The binder covered a patch of a DUF1993 domain-containing protein from Caulobacter, made up of a helix near the start of the chain and the helices and loops near its end. Much of this surface consisted of prolines and other nonpolar residues, with charged side chains scattered among them.

Target sequence: MDLHAIAVPTYVNMMKGLIGQLSKGEAFAAETGLAPADLIGARLAPDMFPLSTQVRFVCVQASDLLRHLTGADSFAPAEDATDFDGLRAQLTDAIARLEAAPASALDAAKDKAVELKLPNGMAFDMTGEQFVRDWGFAQVYFHLTTAYAILRHKGVPLGKADWVPHMFAYIRPGTLPGG

Starting binder, a nanobody of 126 residues: QVQLVESGGGLVQPGGSLRLSCAASGSTINVFGMGWYRQAPGKQRELVAHIFNGGFTNYADSVKGRFTISRDNAKNTVYLQMNSLKPEDTAVYYCNELTQVTPGDGISKSDFKTSWGQGTQVTVSS

This is the structural model for those sequences.
Amino acid sequence: MDLHAIAVPTYVNMMKGLIGQLSKGEAFAAETGLAPADLIGARLAPDMFPLSTQVRFVCVQASDLLRHLTGADSFAPAEDATDFDGLRAQLTDAIARLEAAPASALDAAKDKAVELKLPNGMAFDMTGEQFVRDWGFAQVYFHLTTAYAILRHKGVPLGKADWVPHMFAYIRPGTLPGG
Amino acid sequence: QVQLVESGGGLVQPGGSLRLSCAASGSTINVFGMGWYRQAPGKQRELVAHIFNGGFTNYADSVKGRFTISRDNAKNTVYLQMNSLKPEDTAVYYCNELTQVTPGDGISKSDFKTSWGQGTQVTVSS
């Protein structure tokens, strides 16, 4: 499995989708009178992170992909964004960093040793392939899905098309709803 | 109800450029995508380019590399930058908006409806 070809488009496509979901959330807040802070600070449970943190942690997964596979310095945001422009800017920066990563650098990491250290002191010894397959995808999808769920729970009219908007780049033209 | 107002059409020489604009009014919550279609005399309307939420795009093969679609969310406006124009690009260009009417767990053609602008003429002639 070529790690760059699988991981980078996956992360980038889903992060671009999240930018669209956030923009829809912003429009929803403006049209319904919901304060933006009430959406950005919303969470599914008292002990789960708010939308702002879910978005930041998506960007952390992008940074960690490059850091663990290539030794690159972290670009992870240190703080939650406080408005929709900031949320989108964090994602746009992470996308640009992922898109700039050399394919050869990620692909070389397939069989390399990767140490995943958690803040609580647990550590996991993996190969680069195991890191991407078993940790990276699970983490990025968790935070992506939670961000989607917070927005949907707050009433933003998201649907599955907002989850996989990248699929529309492949649509056969005659099957697009407008023809 | 969304209203779409196109602008930027005109007469241009082969090899020239034009930038089409389409401003959308009304609610934008359910907008999923905006795009451009064109219709030449005696021909059926055809897709030129579409941009979807997230910035994903779809282009007709005949315009790839020459046309670029973009969207300014702050202005609710979609643009079509048309470069290296050819006489074959002569047509009325229609703005299109794709709106989700039944968001949910699936994706179906019936989850969307379309709105159309009035069209703007583009003529490429020496």

Residues are numbered sequentially along each chain, not by an antibody scheme. All structures and changes in binding came from a computational model, and none was measured.

At the outset, CDR1 lay against the target's A27, F28, E31 and P157, while CDR2 reached from N13 and K16 to the stretch around P165. CDR3 followed the target's P157 to A161 and, together with framework residues, met its tail at L176 to G179.

The first step was F56S in CDR2, where the phenylalanine rested against the target's N13, K16, P165 and H166. The variant was predicted to be a worse binder than the starting design, and was dropped. Serine only grazed P165, H166 and A169, and CDR1 lost its hydrogen bonds to E31. It was probably too small to bridge the two helices as the ring had.

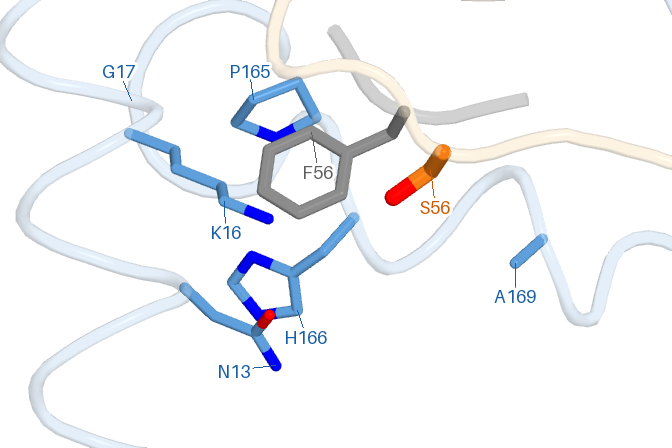
F56S near the target's N13, K16, P165 and H166, with the old side chain gray, the new one orange and target residues blue. The close-ups each come from a single predicted structure, whose polar contacts are dashed; the text goes by what most predictions agree on, which may be fewer bonds.

The second step paired I29Y in CDR1 with K109R in CDR3. The isoleucine touched the target's A27, F28, E31 and P157, and the lysine touched P177. In the presence of both mutations, predicted binding appeared enhanced, and this became the best design so far. Tyrosine kept the same neighbors and added a backbone hydrogen bond to E31, although the binder's S27 and T28 lost theirs. Arginine stayed against P177 and bonded to the backbone of L176, which suits a side chain rich in hydrogen-bond donors. Either mutation could have supplied the gain.

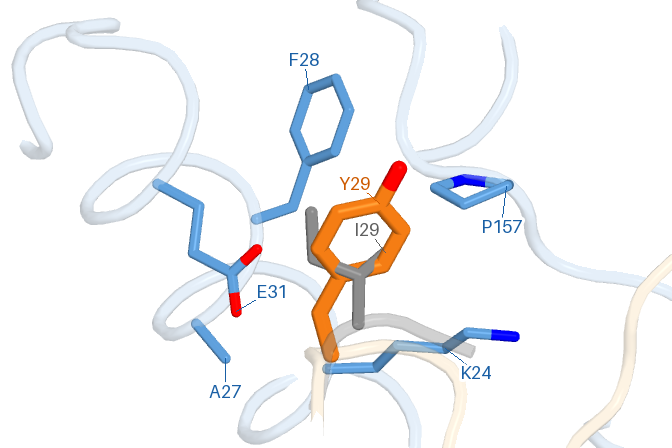
I29Y beside the target's A27, F28, E31 and P157.

Next came G54S and F56I, both in CDR2. The glycine brushed the target's K16, and the phenylalanine spanned N13, K16, P165 and H166. Once these were introduced, the binder became much weaker in the model and was set aside. It could not be placed reliably on the target. Losing the flat ring or the glycine's backbone freedom may have been responsible.

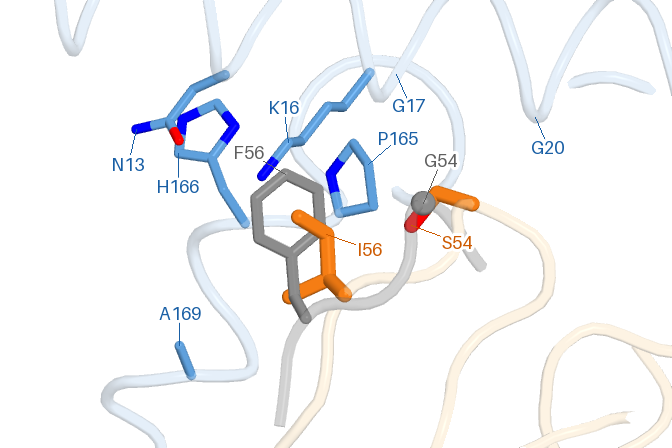
G54S and F56I near the target's N13, K16, P165 and H166.

The fourth step combined N53K in CDR2 with Q100V in CDR3. The asparagine only skimmed the target's D162 and P165, and the glutamine lay loosely by K24, G159, A161 and D162. Against the target, the variant was predicted to perform worse than the best design so far. Lysine reached G20, valine held no lasting contact, and the binder's Y29 traded its bond to E31 for contact with K24. A long, positive side chain may have fitted poorly at 53, or valine may have been too short at 100.

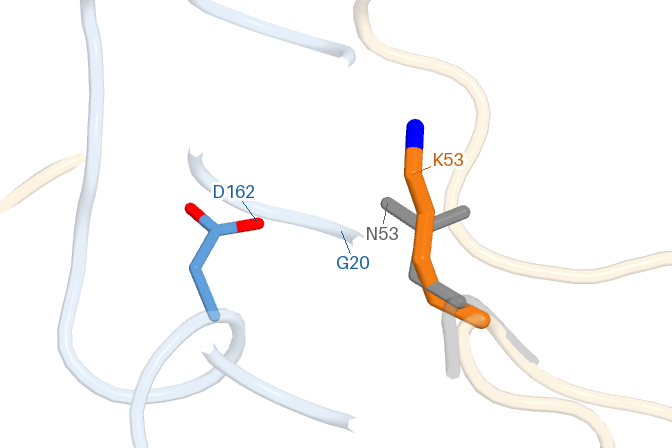
N53K with the target's G20 and D162.

The fifth step made F52L in CDR2 and R109N in CDR3. The phenylalanine lay against the target's F168 and L176, while the arginine held the L176 backbone and touched P177. This variant was computed to be a far worse binder than the best design so far. Leucine retained only F168, and asparagine had no stable partner. The binder's N58 also lost its bond to A169, and its F112 left F168. Both shorter side chains had let go of the target's tail, a plausible cause of the decline.

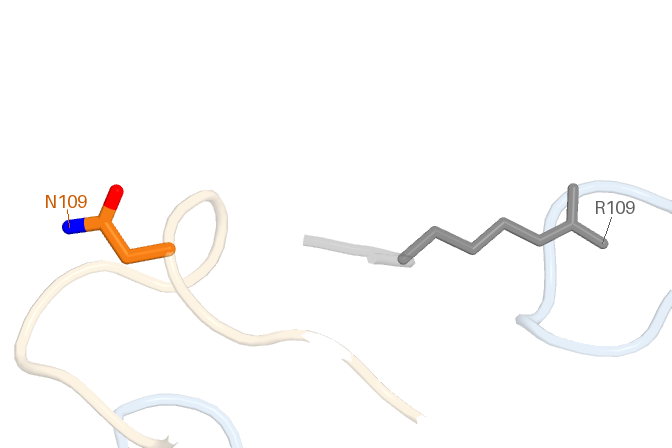
R109N, with the old binder laid onto the new pose and no target residue close enough to draw.

G54I and F56H followed, again replacing the glycine near the target's K16 and the ring across N13, K16, P165 and H166. With this pair present, modelled binding appeared sharply diminished, and no dependable arrangement of the complex emerged. Histidine is smaller and more polar than phenylalanine, but a bulky isoleucine in place of glycine could also have disturbed the loop.

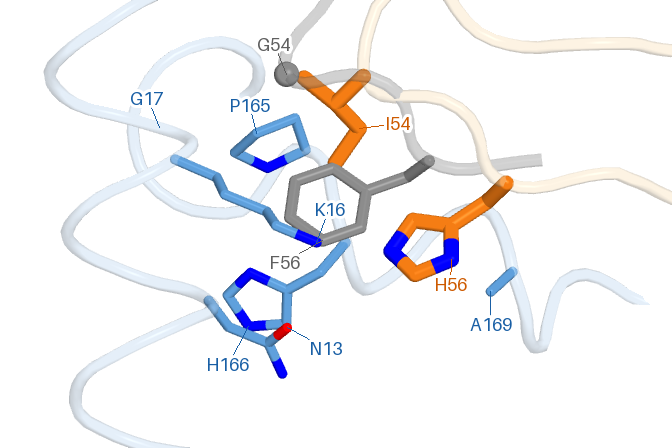
G54I and F56H near the target's N13, K16, P165 and H166.

The seventh step brought together Y29I, F32Y, F56W and F112E. The binder's Y29 occupied the patch around the target's E31, and its F56 lay across P165 and H166. Its F32 touched A161, P165 and F168, and its F112 touched A161, F168 and P177. Once all four were introduced, the binder was expected to be far weaker. Its position on the target was too uncertain to read contacts from. Burying glutamate among nonpolar residues may have been costly, though no mutation could be singled out.

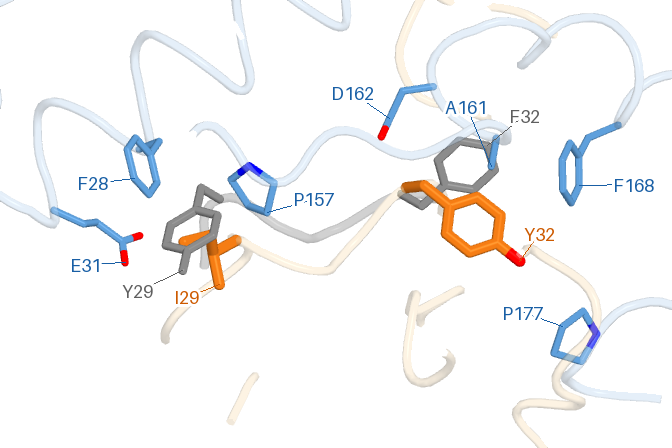
Y29I and F32Y, with the variant laid onto the earlier design's pose, near the target's F28, E31, A161 and F168.

The eighth step comprised Y29L, F32Y, N53Y and P103S. The binder's Y29 and P103 both met the target's P157, with Y29 also covering A27, F28 and E31. Its F32 sat against A161, P165 and F168, and its N53 was at the fringe of D162 and P165. The variant performed worse in the prediction than the best design so far. The binder's Y53 gained hydrogen bonds to D162 and the backbones of G20 and Q21, and Y32 bonded to the A161 backbone. However, leucine kept only E31, and serine shifted to L158. Lost nonpolar contact around P157 may have outweighed the new bonds.

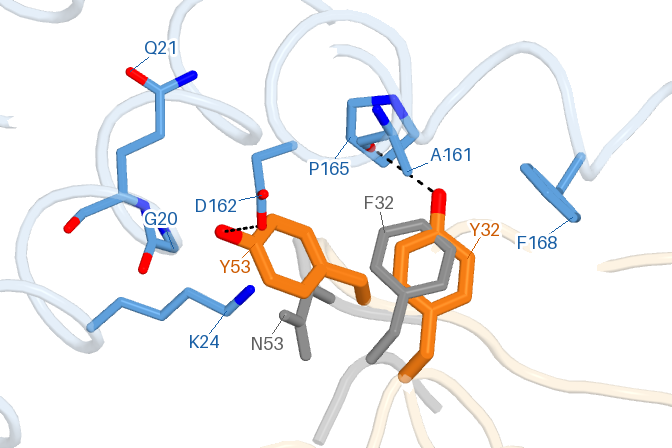
N53Y and F32Y among the target's G20, Q21, A161, D162 and F168.

The ninth step was H50L, at a CDR2 histidine that leaned on the target's L176. The variant was predicted to be about as good a binder as the best design so far, and was not kept. Leucine scarcely reached L176, and the binder's L47 moved from L176 to P173. The histidine's contact therefore seemed dispensable.

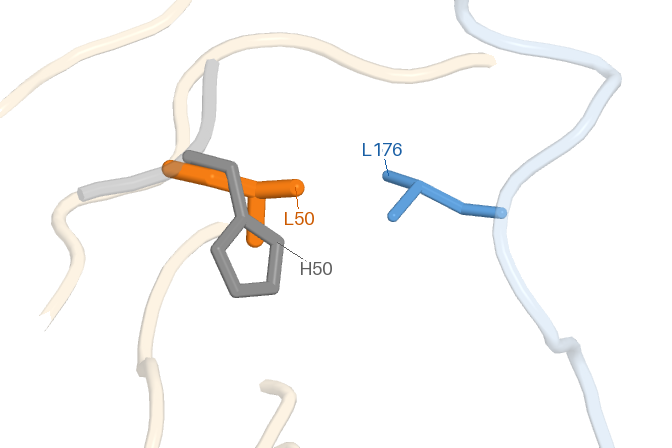
H50L next to the target's L176.

Then came F56T and T57Y in CDR2, replacing the ring on the target's N13, K16, P165 and H166 and a threonine that just reached A169. In their presence, computed binding appeared greatly diminished. The new threonine touched H166 and A169 but no longer reached N13 or K16, and tyrosine remained marginal. A ring next door apparently could not stand in for the one removed.

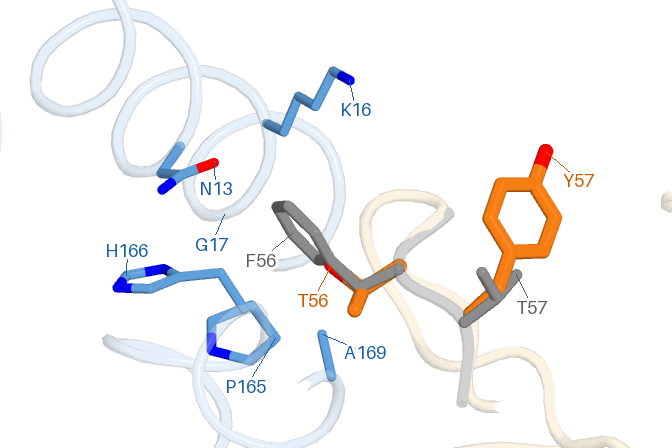
F56T and T57Y near the target's N13, K16, H166 and A169.

The eleventh step, S27L, altered a CDR1 serine in slight contact with the target's E31. Once it was introduced, the binder became neither tighter nor weaker in the model, and the mutation was left behind. Leucine was equally peripheral, while the binder's T28 gained hydrogen bonds to E31. Such exposed bonds compete with water, which may explain their small effect.

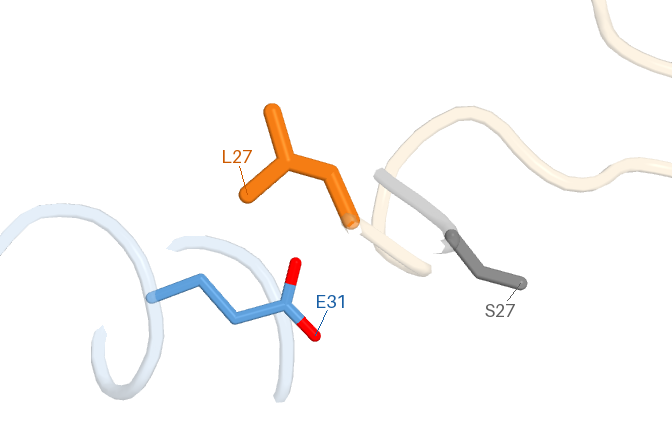
S27L beside the target's E31, with the old binder laid onto the new pose.

The twelfth step joined N30S in CDR1 to F56H. The asparagine grazed the target's K24, and the phenylalanine bridged N13, K16, P165 and H166. The variant was predicted to perform far worse than the best design so far, and the model settled on no trustworthy complex. Since G54 was intact this time, suspicion fell more heavily on the histidine, although N30S was not tested alone.

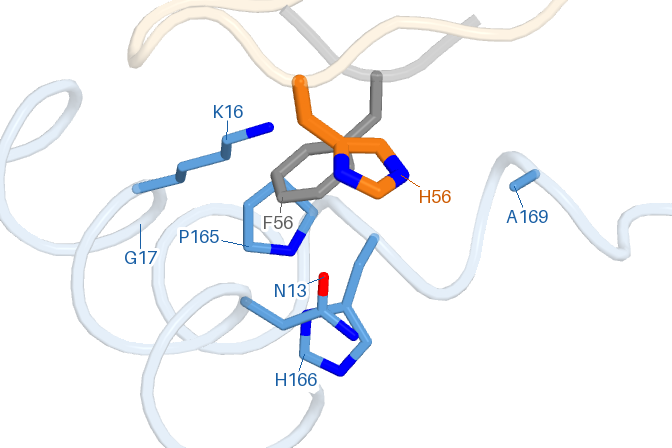
F56H near the target's N13, K16, P165 and H166.

The thirteenth step was N53S alone, at the CDR2 asparagine bordering the target's D162 and P165. This variant was computed to be a better binder than the best design so far, and replaced it. Serine made only faint contact with G20, D162 and P165, so the contacts did not explain the gain. A small residue may simply have fitted more easily, consistent with the earlier lysine and tyrosine variants.

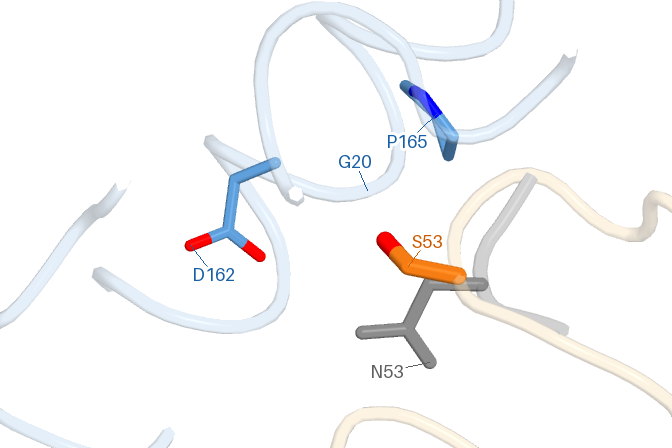
N53S near the target's G20, D162 and P165.

The next step introduced Y29S, N58K, G106T and T114V. The tyrosine covered the target's A27, F28, E31 and P157, and the CDR2 asparagine bonded to the backbones of F168 and A169. In CDR3, the glycine skimmed K160 and the threonine touched P177. With these mutations, predicted binding appeared enhanced, and all four were carried forward. Serine kept A27, F28 and P157 and bonded to E31 through both backbone and side chain. Lysine lay along I171 and P173 and bonded to the I171 backbone. Valine touched P177 and G178, while T106 stayed marginal and the binder's F112 lost F168. Better coverage of the nonpolar tail and a hydroxyl partner for E31 were both plausible contributors.

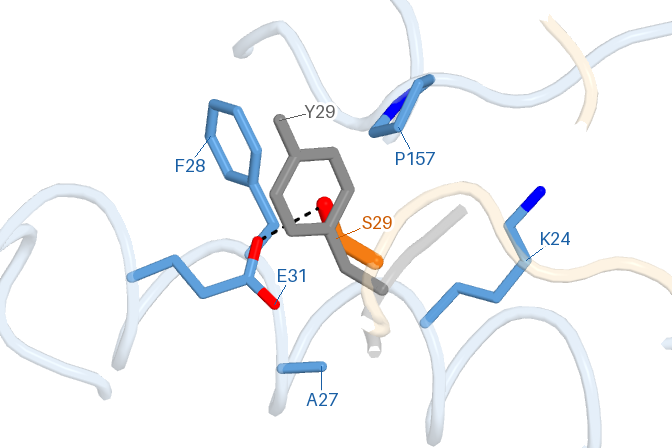
Y29S beside the target's A27, F28, E31 and P157.

The fifteenth step made T28D, S53N, P103I and R109Y. The threonine bonded to the target's E31, and the serine lay lightly by G20, D162 and P165. The proline touched P157 and bonded through its backbone to R152, while the arginine held the backbones of T175 and L176. Once these were introduced, the binder was modelled as much weaker. Aspartate lost E31, perhaps through charge repulsion, and the binder's S29 slipped off A27 and F28. Isoleucine spread over P157 to G159, and tyrosine touched T175 and P177, but neither retained the earlier hydrogen bonds. Asparagine also undid the favorable change at 53, so several losses probably added up.

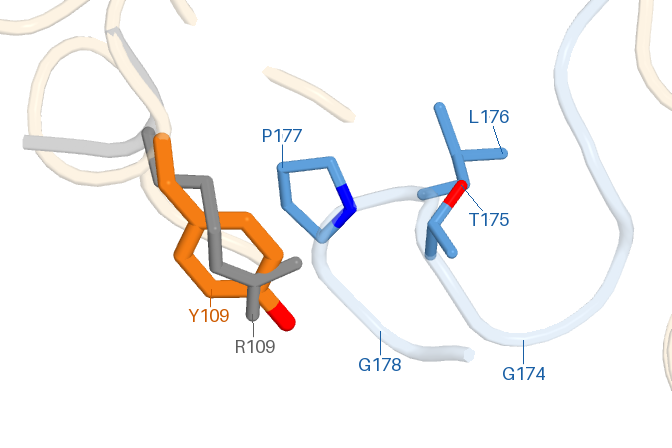
R109Y along the target's T175, L176 and P177.

The sixteenth step paired N30R in CDR1 with Q100M in CDR3. By then the asparagine touched the target's P157, and the glutamine bonded to D162. The variant was predicted to perform better than the best design so far, and took its place. Arginine stayed on P157, while methionine gave up the hydrogen bond and settled against G159. A flexible nonpolar chain may have reached where valine could not, though the gain could equally have come from arginine.

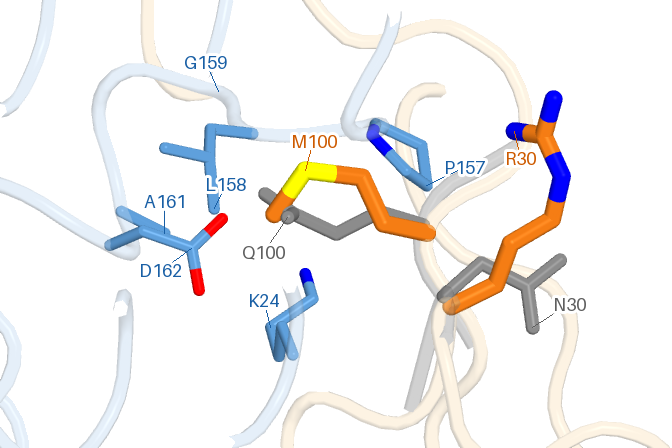
N30R and Q100M near the target's P157, G159 and D162.

The seventeenth step was K58Y, at the CDR2 lysine that bonded to the target's I171 backbone and lay along I171 and P173. The variant was expected to be as good a binder as the best design so far, and lysine was retained. Tyrosine touched both residues without the hydrogen bond, suggesting that covering them mattered more than charge.

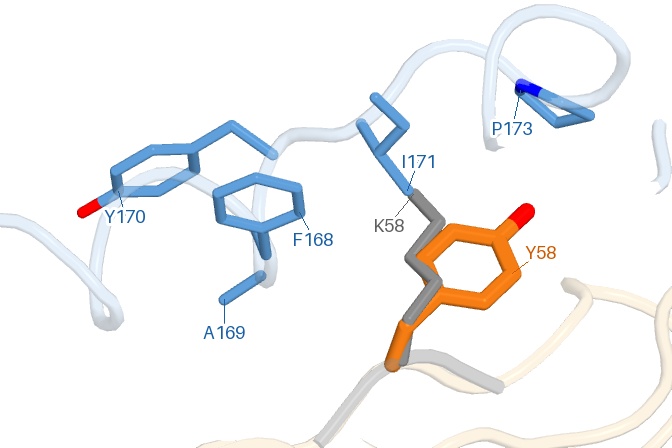
K58Y against the target's I171 and P173.

The best design overall was thus the one from the sixteenth step, carrying I29S, N30R, N53S, N58K, Q100M, G106T, K109R and T114V. It was predicted to bind far better than the starting nanobody, and its interface was modelled with confidence.

Final binder sequence: QVQLVESGGGLVQPGGSLRLSCAASGSTSRVFGMGWYRQAPGKQRELVAHIFSGGFTKYADSVKGRFTISRDNAKNTVYLQMNSLKPEDTAVYYCNELTMVTPGDTISRSDFKVSWGQGTQVTVSS

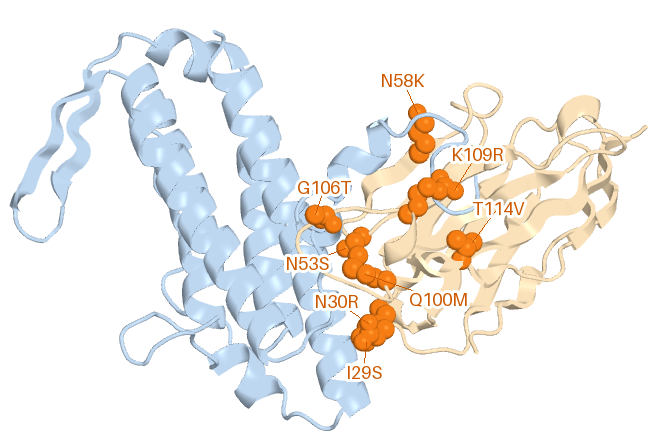
The whole final complex, with the target pale blue, the binder pale orange and side chains that differ from the start as orange spheres.

The predictions favored, most clearly, phenylalanine at binder position 56, bridging the target's N13 and K16 to P165 and H166. Every variant that replaced it fared worse, even with another ring, although only serine was tested alone. They also favored a small serine at 53. The best design kept F32 and F52 against the target's F168, and held the tail with arginine at 109 for backbone hydrogen bonds and valine at 114 for nonpolar contact. Lysine or tyrosine at 58 served to cover I171 and P173.

At the other end of the site, the preferred design had serine at 29 beside the target's E31, R30 and P103 on P157, and methionine at 100 on G159, though these preferences came from combined mutations. Positions 27 and 50 tolerated leucine without benefit. With the same caution about combinations, the predictions argued against replacing G54, shortening the side chains at 52 and 109, and placing acidic residues at 28 or 112. Extra hydrogen bonds alone did not ensure better predicted binding, especially when nonpolar contact was lost along the way.